# Nanobody mutations against a peptidoglycan binding-like domain-containing protein

The target is a peptidoglycan binding-like domain-containing protein from Myxococcota.

Target sequence: MLKMGDRGPRVRVLQEKLVKLGYEPVKVDGIFGQITQWAVLNVQAMFGYTIDGLVGQGTQRLLDAQLGYGWCAKNEDAMLLALKAQGLVGRDRLGATWA

Starting nanobody, numbered sequentially along the chain: QVQLQESGGGLVQAGGSLRLSCAASGSILFMLFLDWDRQAPGKQRELVATILGFRTIKYADSVKGRFTISRDNAKNTVYLQMNSLKPEDTAVYYCNATQLLPGGRLREYWGQGTQVTVSS

The predicted pose of the binder on its target:
């Protein structure tokens, strides 16, 4: 289980996965800090997992599956839609009428 | 805790420009949404511009093409560049940030607002 405050090569591997998934602000420094936690919370929310920021076996399998499928967080319209489905938007930010 | 403070408002002639700043007391990199809202006298608060996640930007139709939202993560500051201002843009402009927390909770931070007045 990886979490905020952890360090080492396992954290570095996690961070490489998060960067490949499109969480570009994540640094591959082997330090599980606020940016790494933010990315973990975000991916957990996107796929309906418990949003706890803890990288256990379930979250590891999620990350590996999405890397295999080529999923990328850079599709932020899809990200917003997924967050809205989880009740995590607070107000409607979808729709072309904004842009 | 993050505190937001807007600045850069004032009185400007129609057709003029203003740049609003929203300085944060902490990192804005962790924010799920960064927004500018406005509230004109006698009207409901409306979303003007938003940054979604890292790079997706959306605008209200009434300001599209005239306003530009941006961020400087190193300075923890959000900007609203307002060009071709119209009297109907007169409002108090508010900065807002939304943070996703463990447990699936949203925490919102709001500034106190800055007055923009556009004279004809």
């Amino acid at each position: 289980m990886l979490k905020m405050g952890d360090r080492g090569p396992r954290v570095r591997v996690l961070q490489e996965k998060l960067v490949k998934l499109g969480y570009e602000p994540v640094k591959v420094d082997g330090i599980f800090g606020q940016i790494t936690q933010w990315a973990v919370l975000n991916v957990q929310a996107m796929f309906g997992y418990t949003i706890d920021g803890l990288v256990g076996q379930g979250t590891q399998r999620l990350l590996d599956a999405q890397l295999g499928y080529g999923w990328c967080a850079k599709n932020e319209d899809a990200m917003l839609l997924a967050l809205k489905a989880q009740g995590l938007v607070g107000r409607d930010r979808l729709g072309a009428t904004w842009a | 805790q993050v505190q937001l403070q807007e600045s850069g408002g004032g009185l400007v002639q129609a057709g003029g420009s203003l740049r609003l700043s929203c300085a944060a007391s902490g990192s804005i990199l962790f924010m799920l949404f960064l927004d500018w809202d406005r509230q004109a006298p006698g009207k409901q608060r409306e979303l003007v511009a938003t940054i979604l996640g890292f790079r997706t930007i959306k605008y209200a139709d009434s300001v599209k093409g005239r306003f530009t939202i941006s961020r400087d993560n190193a300075k923890n500051t959000v900007y609203l560049q307002m060009n071709s201002l119209k009297p109907e843009d007169t409002a108090v402009y508010y900065c807002n940030a939304t943070q996703l927390l463990p447990g699936g909770r949203l925490r919102e931070y709001w500034g106190q607002g800055t007055q923009v007045t556009v004279s004809s």

All structures and binding outcomes described here are computed predictions, not assay results.

## Asp35→Glu

Asp35→Glu, in CDR1, lowers predicted affinity, and the starting design remains the incumbent. The aspartate forms salt bridges with target Arg91 and Arg93. Glutamate keeps the charge but adds a methylene, which may misplace the carboxylate in this setting. The variant cannot be positioned reliably on the target, so its contacts are unknown.

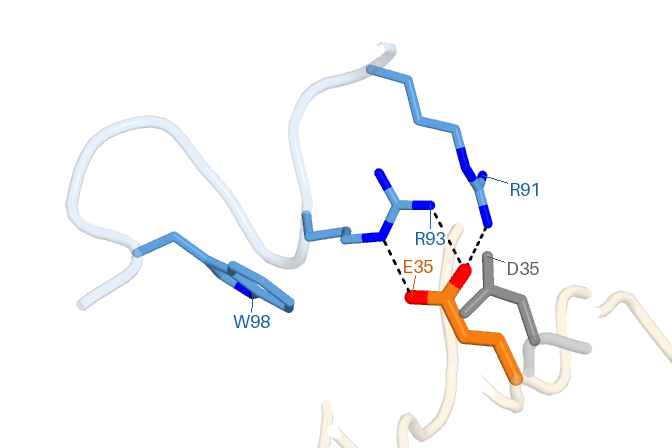
Binder Asp35→Glu with target Arg91, Arg93 and Trp98, showing the old side chain in gray, the new one in orange and target residues in blue. Here and below, any dashes link polar atoms that lie close in one sampled model; the text counts only contacts that most of the models share.

## Asn96→Tyr

Asn96→Tyr, at the base of CDR3, is disfavored by the calculation and is discarded. The asparagine only grazes target Arg91 and Arg93. A bulky phenol might crowd these arginines and their acidic partners on the binder, although the variant yields no dependable complex in which to check this.

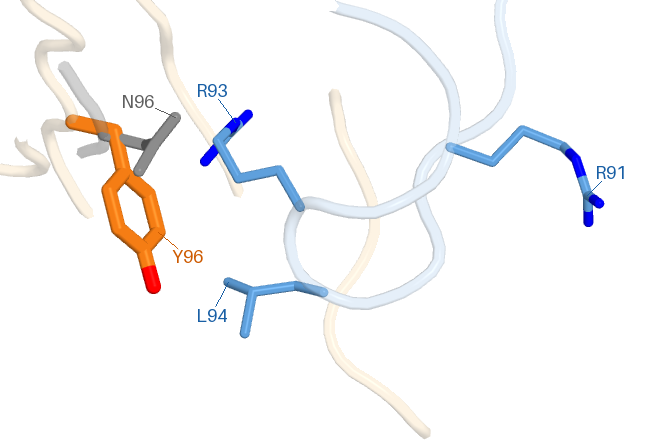
Binder Asn96→Tyr with target Arg91, Arg93 and Leu94.

## Arg55→Ile

With Arg55→Ile in CDR2, the nanobody is predicted to bind worse, and arginine stays. It forms a salt bridge with target Glu24, rests against target Lys74 and makes a backbone hydrogen bond to target Glu76. No clear binding mode emerges with isoleucine. Besides removing the charge, the mutation introduces a β-branch, which may suit the loop's backbone poorly.

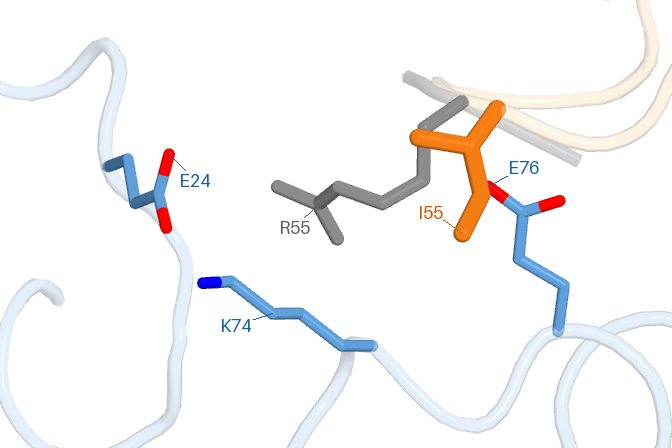
Binder Arg55→Ile with target Glu24, Lys74 and Glu76.

## Phe30→Val and Asp35→Glu

Together, the CDR1 mutations Phe30→Val and Asp35→Glu raise predicted affinity, and this variant becomes the incumbent. Binder Phe30 lies against target Gln34 and Ile35, with a backbone hydrogen bond to target Trp38; the smaller valine packs against all three. Binder Glu35 pairs with target Arg93 but not Arg91 in this model, and binder Leu106 loses contact with target Leu88.

Since Asp35→Glu alone is disfavored, the gain presumably comes from valine fitting the target helix better, or from the two mutations acting together.

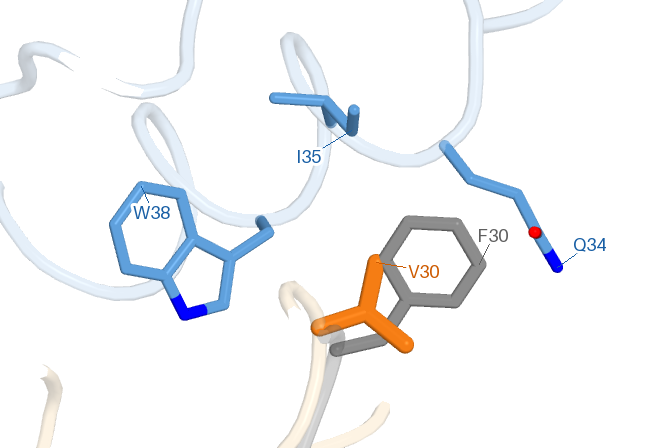
Binder Phe30→Val with target Gln34, Ile35 and Trp38.

## Pro102→Tyr

Pro102→Tyr, in CDR3, is predicted to be very harmful and is not kept. Proline sits against target Leu41, whereas the tyrosine variant has no trustworthy placement on the target. Proline supplies a compact nonpolar surface and restricts the backbone, so a large aromatic replacement may spoil both the fit and the shape of the loop.

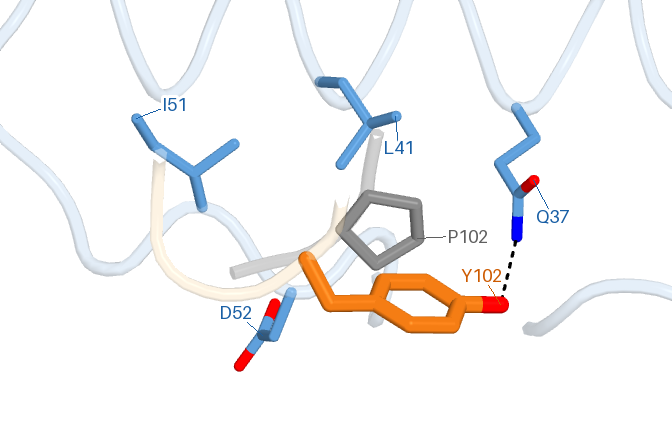
Binder Pro102→Tyr with target Gln37, Leu41, Ile51 and Asp52.

## Val30→Ile

Val30→Ile leaves predicted affinity about the same, so the incumbent keeps valine. Both CDR1 side chains contact target Gln34, Ile35 and Trp38, and elsewhere binder Phe54 picks up target Tyr23. This patch of helix appears to accept either branched aliphatic residue, with no evident benefit from the extra carbon.

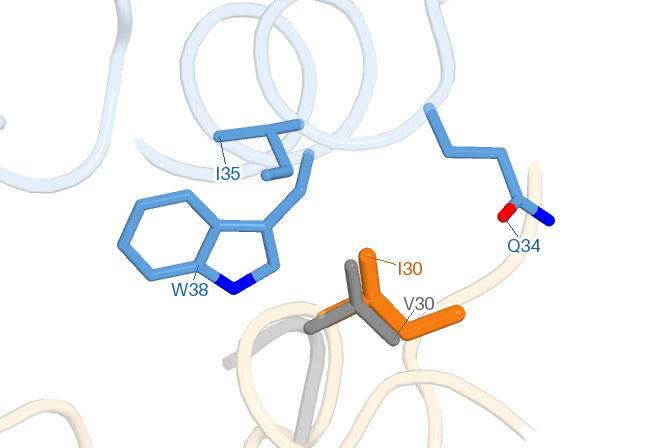
Binder Val30→Ile with target Gln34, Ile35 and Trp38.

## Gly53→Gln

Gly53→Gln, in CDR2, is favored by the calculation and is carried forward. Glycine makes only marginal contact with target Glu76. Glutamine reaches across to hydrogen bond with target Trp38 and Asn42, leans on that tryptophan and adds a backbone hydrogen bond to target Glu76.

The nanobody also shifts. Its Phe54 gains packing with target Tyr23, Ala73 and Glu76, while its Val30 leaves target Ile35 and its Arg55 gives up the salt bridge to target Glu24. The benefit may come from filling space that glycine leaves empty, from the new seating, or from both.

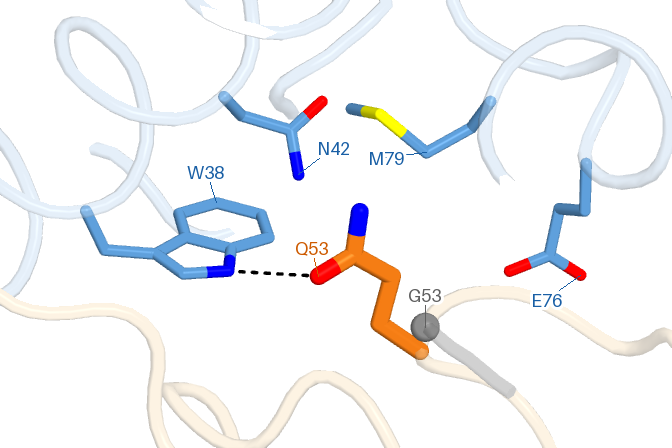
Binder Gly53→Gln with target Trp38, Asn42, Glu76 and Met79.

## Lys58→Met

Lys58→Met, in CDR2, is predicted to be harmless but no improvement, and is not adopted. Lysine forms a salt bridge with target Asp77, hydrogen bonds to the backbone of target Arg93 and lies along target Arg93, Ala96 and Trp98. Methionine retains only the packing with that arginine. Binder Gln53 also loses its hydrogen bonds to target Trp38 and Asn42, and binder Phe54 leaves target Tyr23. The contacts do not explain the neutral result, which cautions against treating these polar bonds as essential.

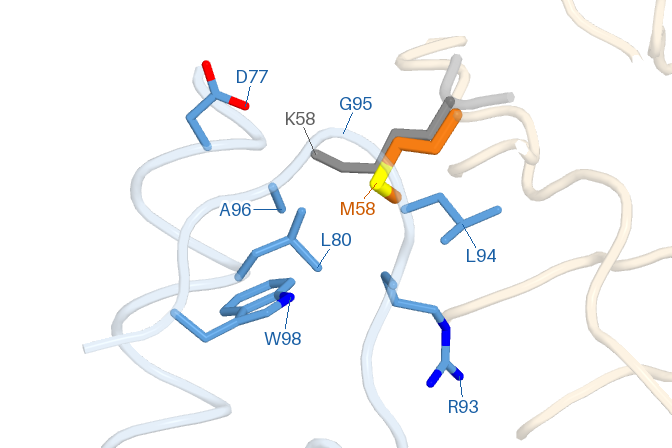
Binder Lys58→Met with target residues including Asp77, Arg93, Ala96 and Trp98.

## Pro102→His

Predicted affinity is lower with Pro102→His, and the incumbent stands. Histidine contacts target Asp52 in place of proline's partner, target Leu41, and binder Gln53 loses its hydrogen bond to target Trp38. As with tyrosine, a larger and more polar ring seems a poor substitute for proline's nonpolar contact and backbone constraint.

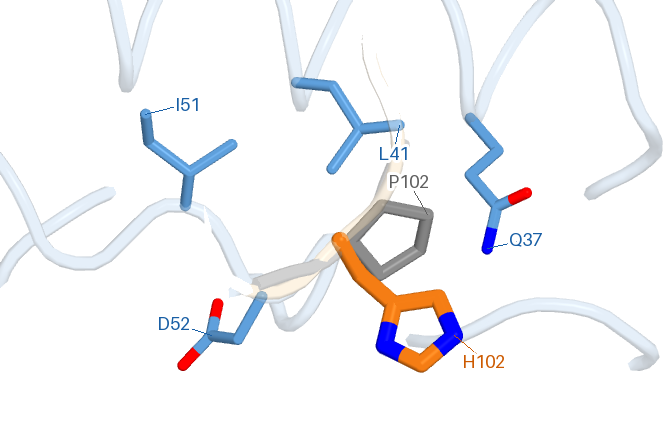
Binder Pro102→His with target Gln37, Leu41, Ile51 and Asp52.

## Gln53→Gly and Lys58→Ile

The variant combining Gln53→Gly and Lys58→Ile in CDR2 is predicted to bind far worse, and neither mutation is retained. Glycine gives up glutamine's contacts with target Trp38 and Asn42 and scarcely reaches target Glu76. Isoleucine replaces lysine's salt bridge, hydrogen bond and packing with no persistent contact. Some packing is gained elsewhere, but binder Glu35 and Asp37 both lose salt bridges that they make to target Arg91 in the incumbent. Undoing a favored mutation probably contributes, though the penalty cannot be divided between the two changes.

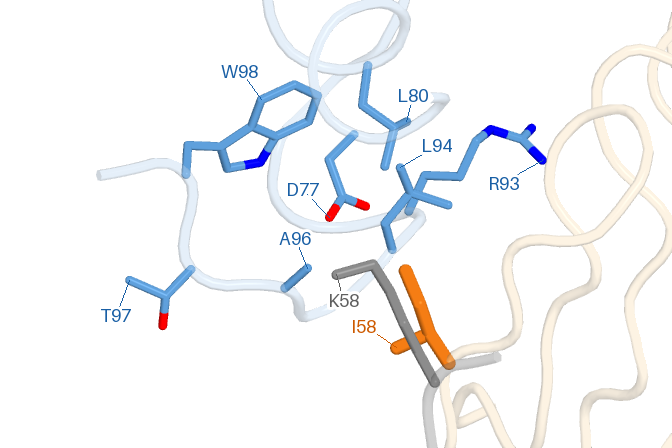
Binder Lys58→Ile with target residues including Asp77, Arg93, Ala96 and Trp98.

## Leu52→Phe

Leu52→Phe, in CDR2, is predicted to be helpful and joins the incumbent. Leucine touches target Glu76 and Leu80, and phenylalanine extends this to Met79 and Leu83 on the same target helix. The broader ring plausibly covers this largely hydrophobic face more completely.

Elsewhere, binder Val30 regains target Ile35, and framework Leu47 of the binder meets target Arg93 and Leu94. The gain comes even though binder Gln53 loses its packing on target Trp38 and its backbone bond to target Glu76, and binder Lys58 parts from target Asp77.

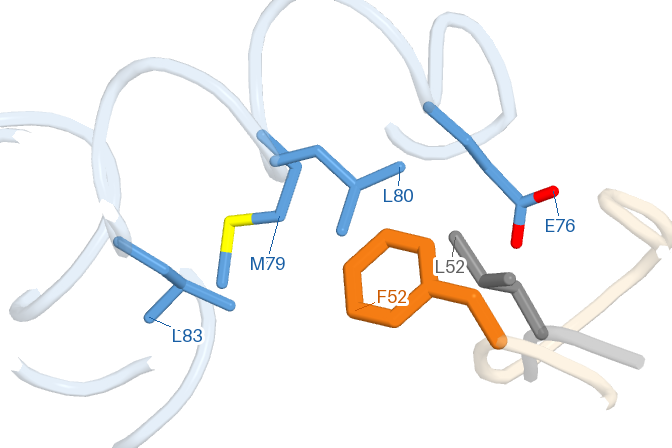
Binder Leu52→Phe with target Glu76, Met79, Leu80 and Leu83.

## Arg55→Phe

Arg55→Phe is about neutral in the calculation, so arginine remains. Its hydrogen bond to the backbone of target Lys74 gives way to ring packing against target Lys74 and Glu76, while the binder's backbone bond to that glutamate survives. Positive charge thus seems dispensable here. The contrast with isoleucine fits a sensitivity to β-branching, although that mutation is made in a different background.

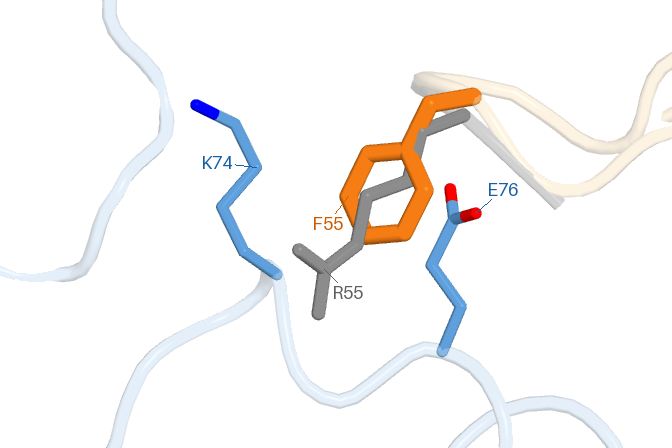
Binder Arg55→Phe with target Lys74 and Glu76.

## Phe33→Pro

Phe33→Pro, in CDR1, sharply lowers predicted affinity and is discarded. Phenylalanine spans target Leu80 and Val89, while proline reaches only the leucine. The nanobody moves, bringing CDR2 against target Asp77 and separating binder Val30, Leu32 and Leu47 from target Gln34, Leu83 and Arg93, respectively. Loss of the large hydrophobic ring, backbone distortion by proline, or both could be responsible.

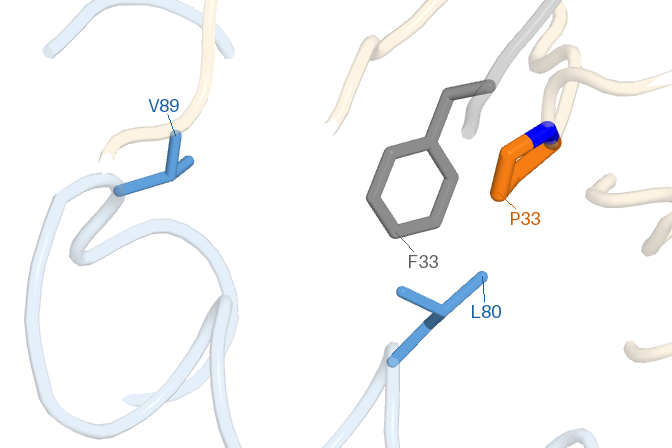
Binder Phe33→Pro with target Leu80 and Val89.

## Leu106→Tyr

Leu106→Tyr, in CDR3, is strongly disfavored by the calculation, and leucine is kept. Leucine contacts target Leu88, and tyrosine adds target Ala85 and Val89. However, binder Phe33 leaves target Leu80, and target Glu76 loses both its packing with binder Phe52 and its bond to the backbone of binder Phe54. The larger side chain may gain contact at the edge of the interface by unsettling the center.

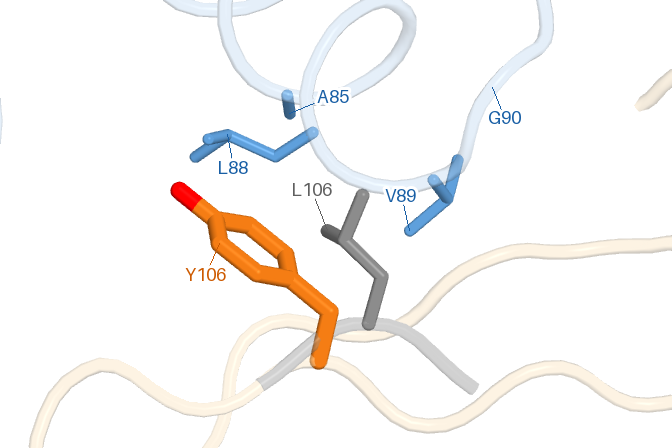
Binder Leu106→Tyr with target Ala85, Leu88, Val89 and Gly90.

## Leu100→Arg

With Leu100→Arg in CDR3, predicted affinity is much lower, and the incumbent is unchanged. Leucine nestles against target Leu41 and Ile51, whereas arginine meets target Ala45 in a displaced complex. New contacts form, but binder Val30 leaves target Gln34 and Ile35, and binder Leu32 leaves target Leu83. A long, charged side chain is probably costly to bury at this aliphatic site.

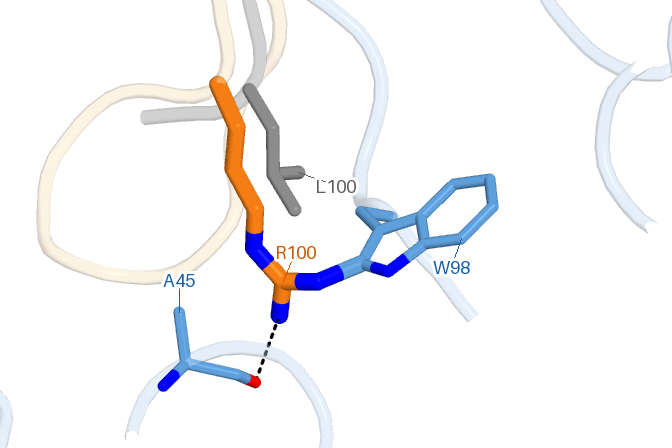
Binder Leu100→Arg with target Ala45 and Trp98, the previous binder superimposed on the new pose.

## Gly103→Pro

Gly103→Pro, also in CDR3, is predicted to be very harmful and is dropped. Glycine forms a main-chain hydrogen bond with the backbone of target Ile51, a residue that proline merely brushes. Proline has no amide hydrogen and far less conformational freedom, either of which could prevent the pairing. Binder Gln53 and Lys58 recover some contacts, but binder Val30 loses target Ile35 and binder Phe52 loses target Met79.

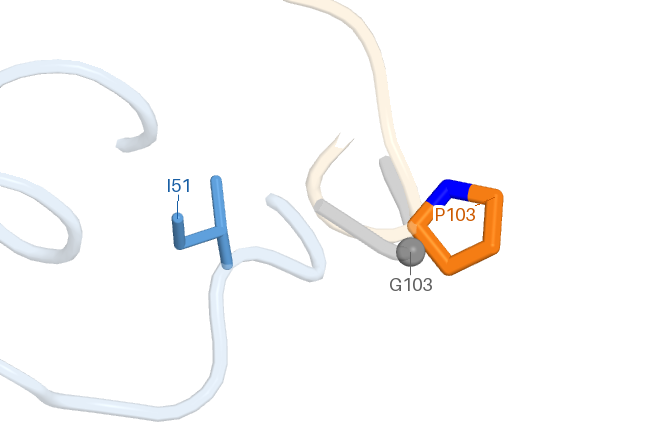
Binder Gly103→Pro with target Ile51.

## Val30→Ser

The Val30→Ser variant is predicted to bind much worse, so CDR1 keeps valine. Serine retains contact with target Trp38 but not with target Gln34 or Ile35. Although binder Gln53 and Phe54 gain contacts, binder Leu32 and Phe52 both lose target Leu83, and the latter also loses target Met79. A small hydroxyl side chain likely offers too little nonpolar surface to seat CDR1 as valine or isoleucine does.

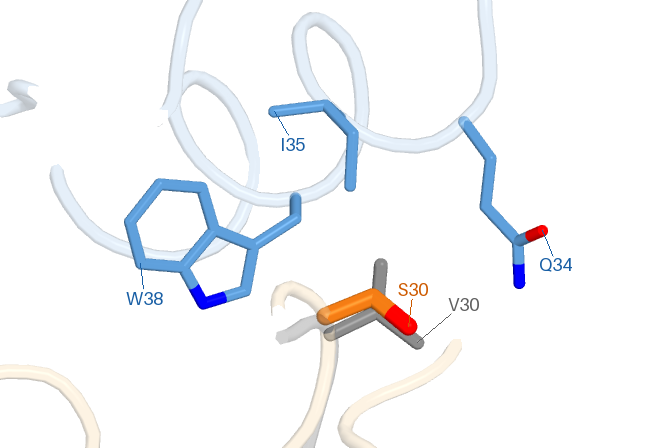
Binder Val30→Ser with target Gln34, Ile35 and Trp38.

## The design with Phe30→Val, Asp35→Glu, Leu52→Phe and Gly53→Gln

The best design overall carries these four mutations. It is predicted to bind far better than the starting nanobody, and its interface is modelled with confidence.

Final sequence: QVQLQESGGGLVQAGGSLRLSCAASGSILVMLFLEWDRQAPGKQRELVATIFQFRTIKYADSVKGRFTISRDNAKNTVYLQMNSLKPEDTAVYYCNATQLLPGGRLREYWGQGTQVTVSS

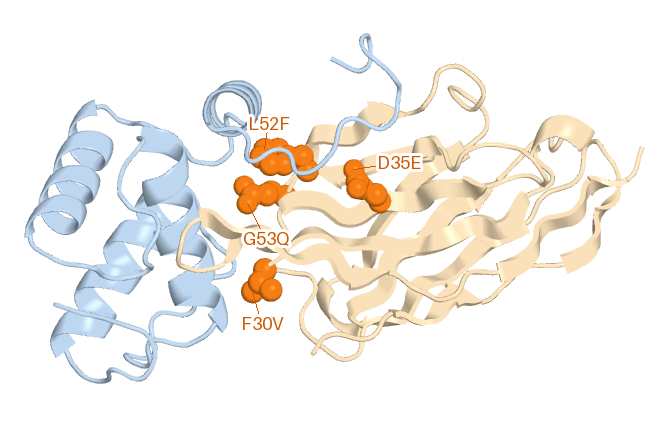
The whole final complex, with the target in pale blue, the binder in pale orange and side chains that differ from the start as orange spheres.

## What the predictions favor against this target

The predictions favor well-fitted hydrophobic side chains against the target's helices. Binder position 30 suits valine or isoleucine, facing target Gln34, Ile35 and Trp38. Phenylalanines at binder positions 33 and 52 together cover target Met79, Leu80, Leu83 and Val89. In CDR3, binder Leu100 and Pro102 meet target Leu41, while binder Gly103 and Gly104 pair with the backbone of target Ile51.

Polar contacts accompany this packing. Glutamine is preferred to glycine at binder position 53, beside target Trp38 and Asn42. The backbone of binder residues 54 to 56 holds target Glu76, and the binder's acidic Glu35 and Asp37 engage the target loop bearing Arg91 and Arg93, although glutamate at 35 is favored only when introduced with Val30. There is some latitude at binder positions 55 and 58, which tolerate phenylalanine and methionine, respectively.

In the binder, the calculations argue against serine at 30, arginine at 100, proline at 33 or 103, isoleucine at 55, histidine at 102 and tyrosine at 96, 102 or 106. Extra local contacts appear to help predicted affinity only when the central hydrophobic packing is preserved.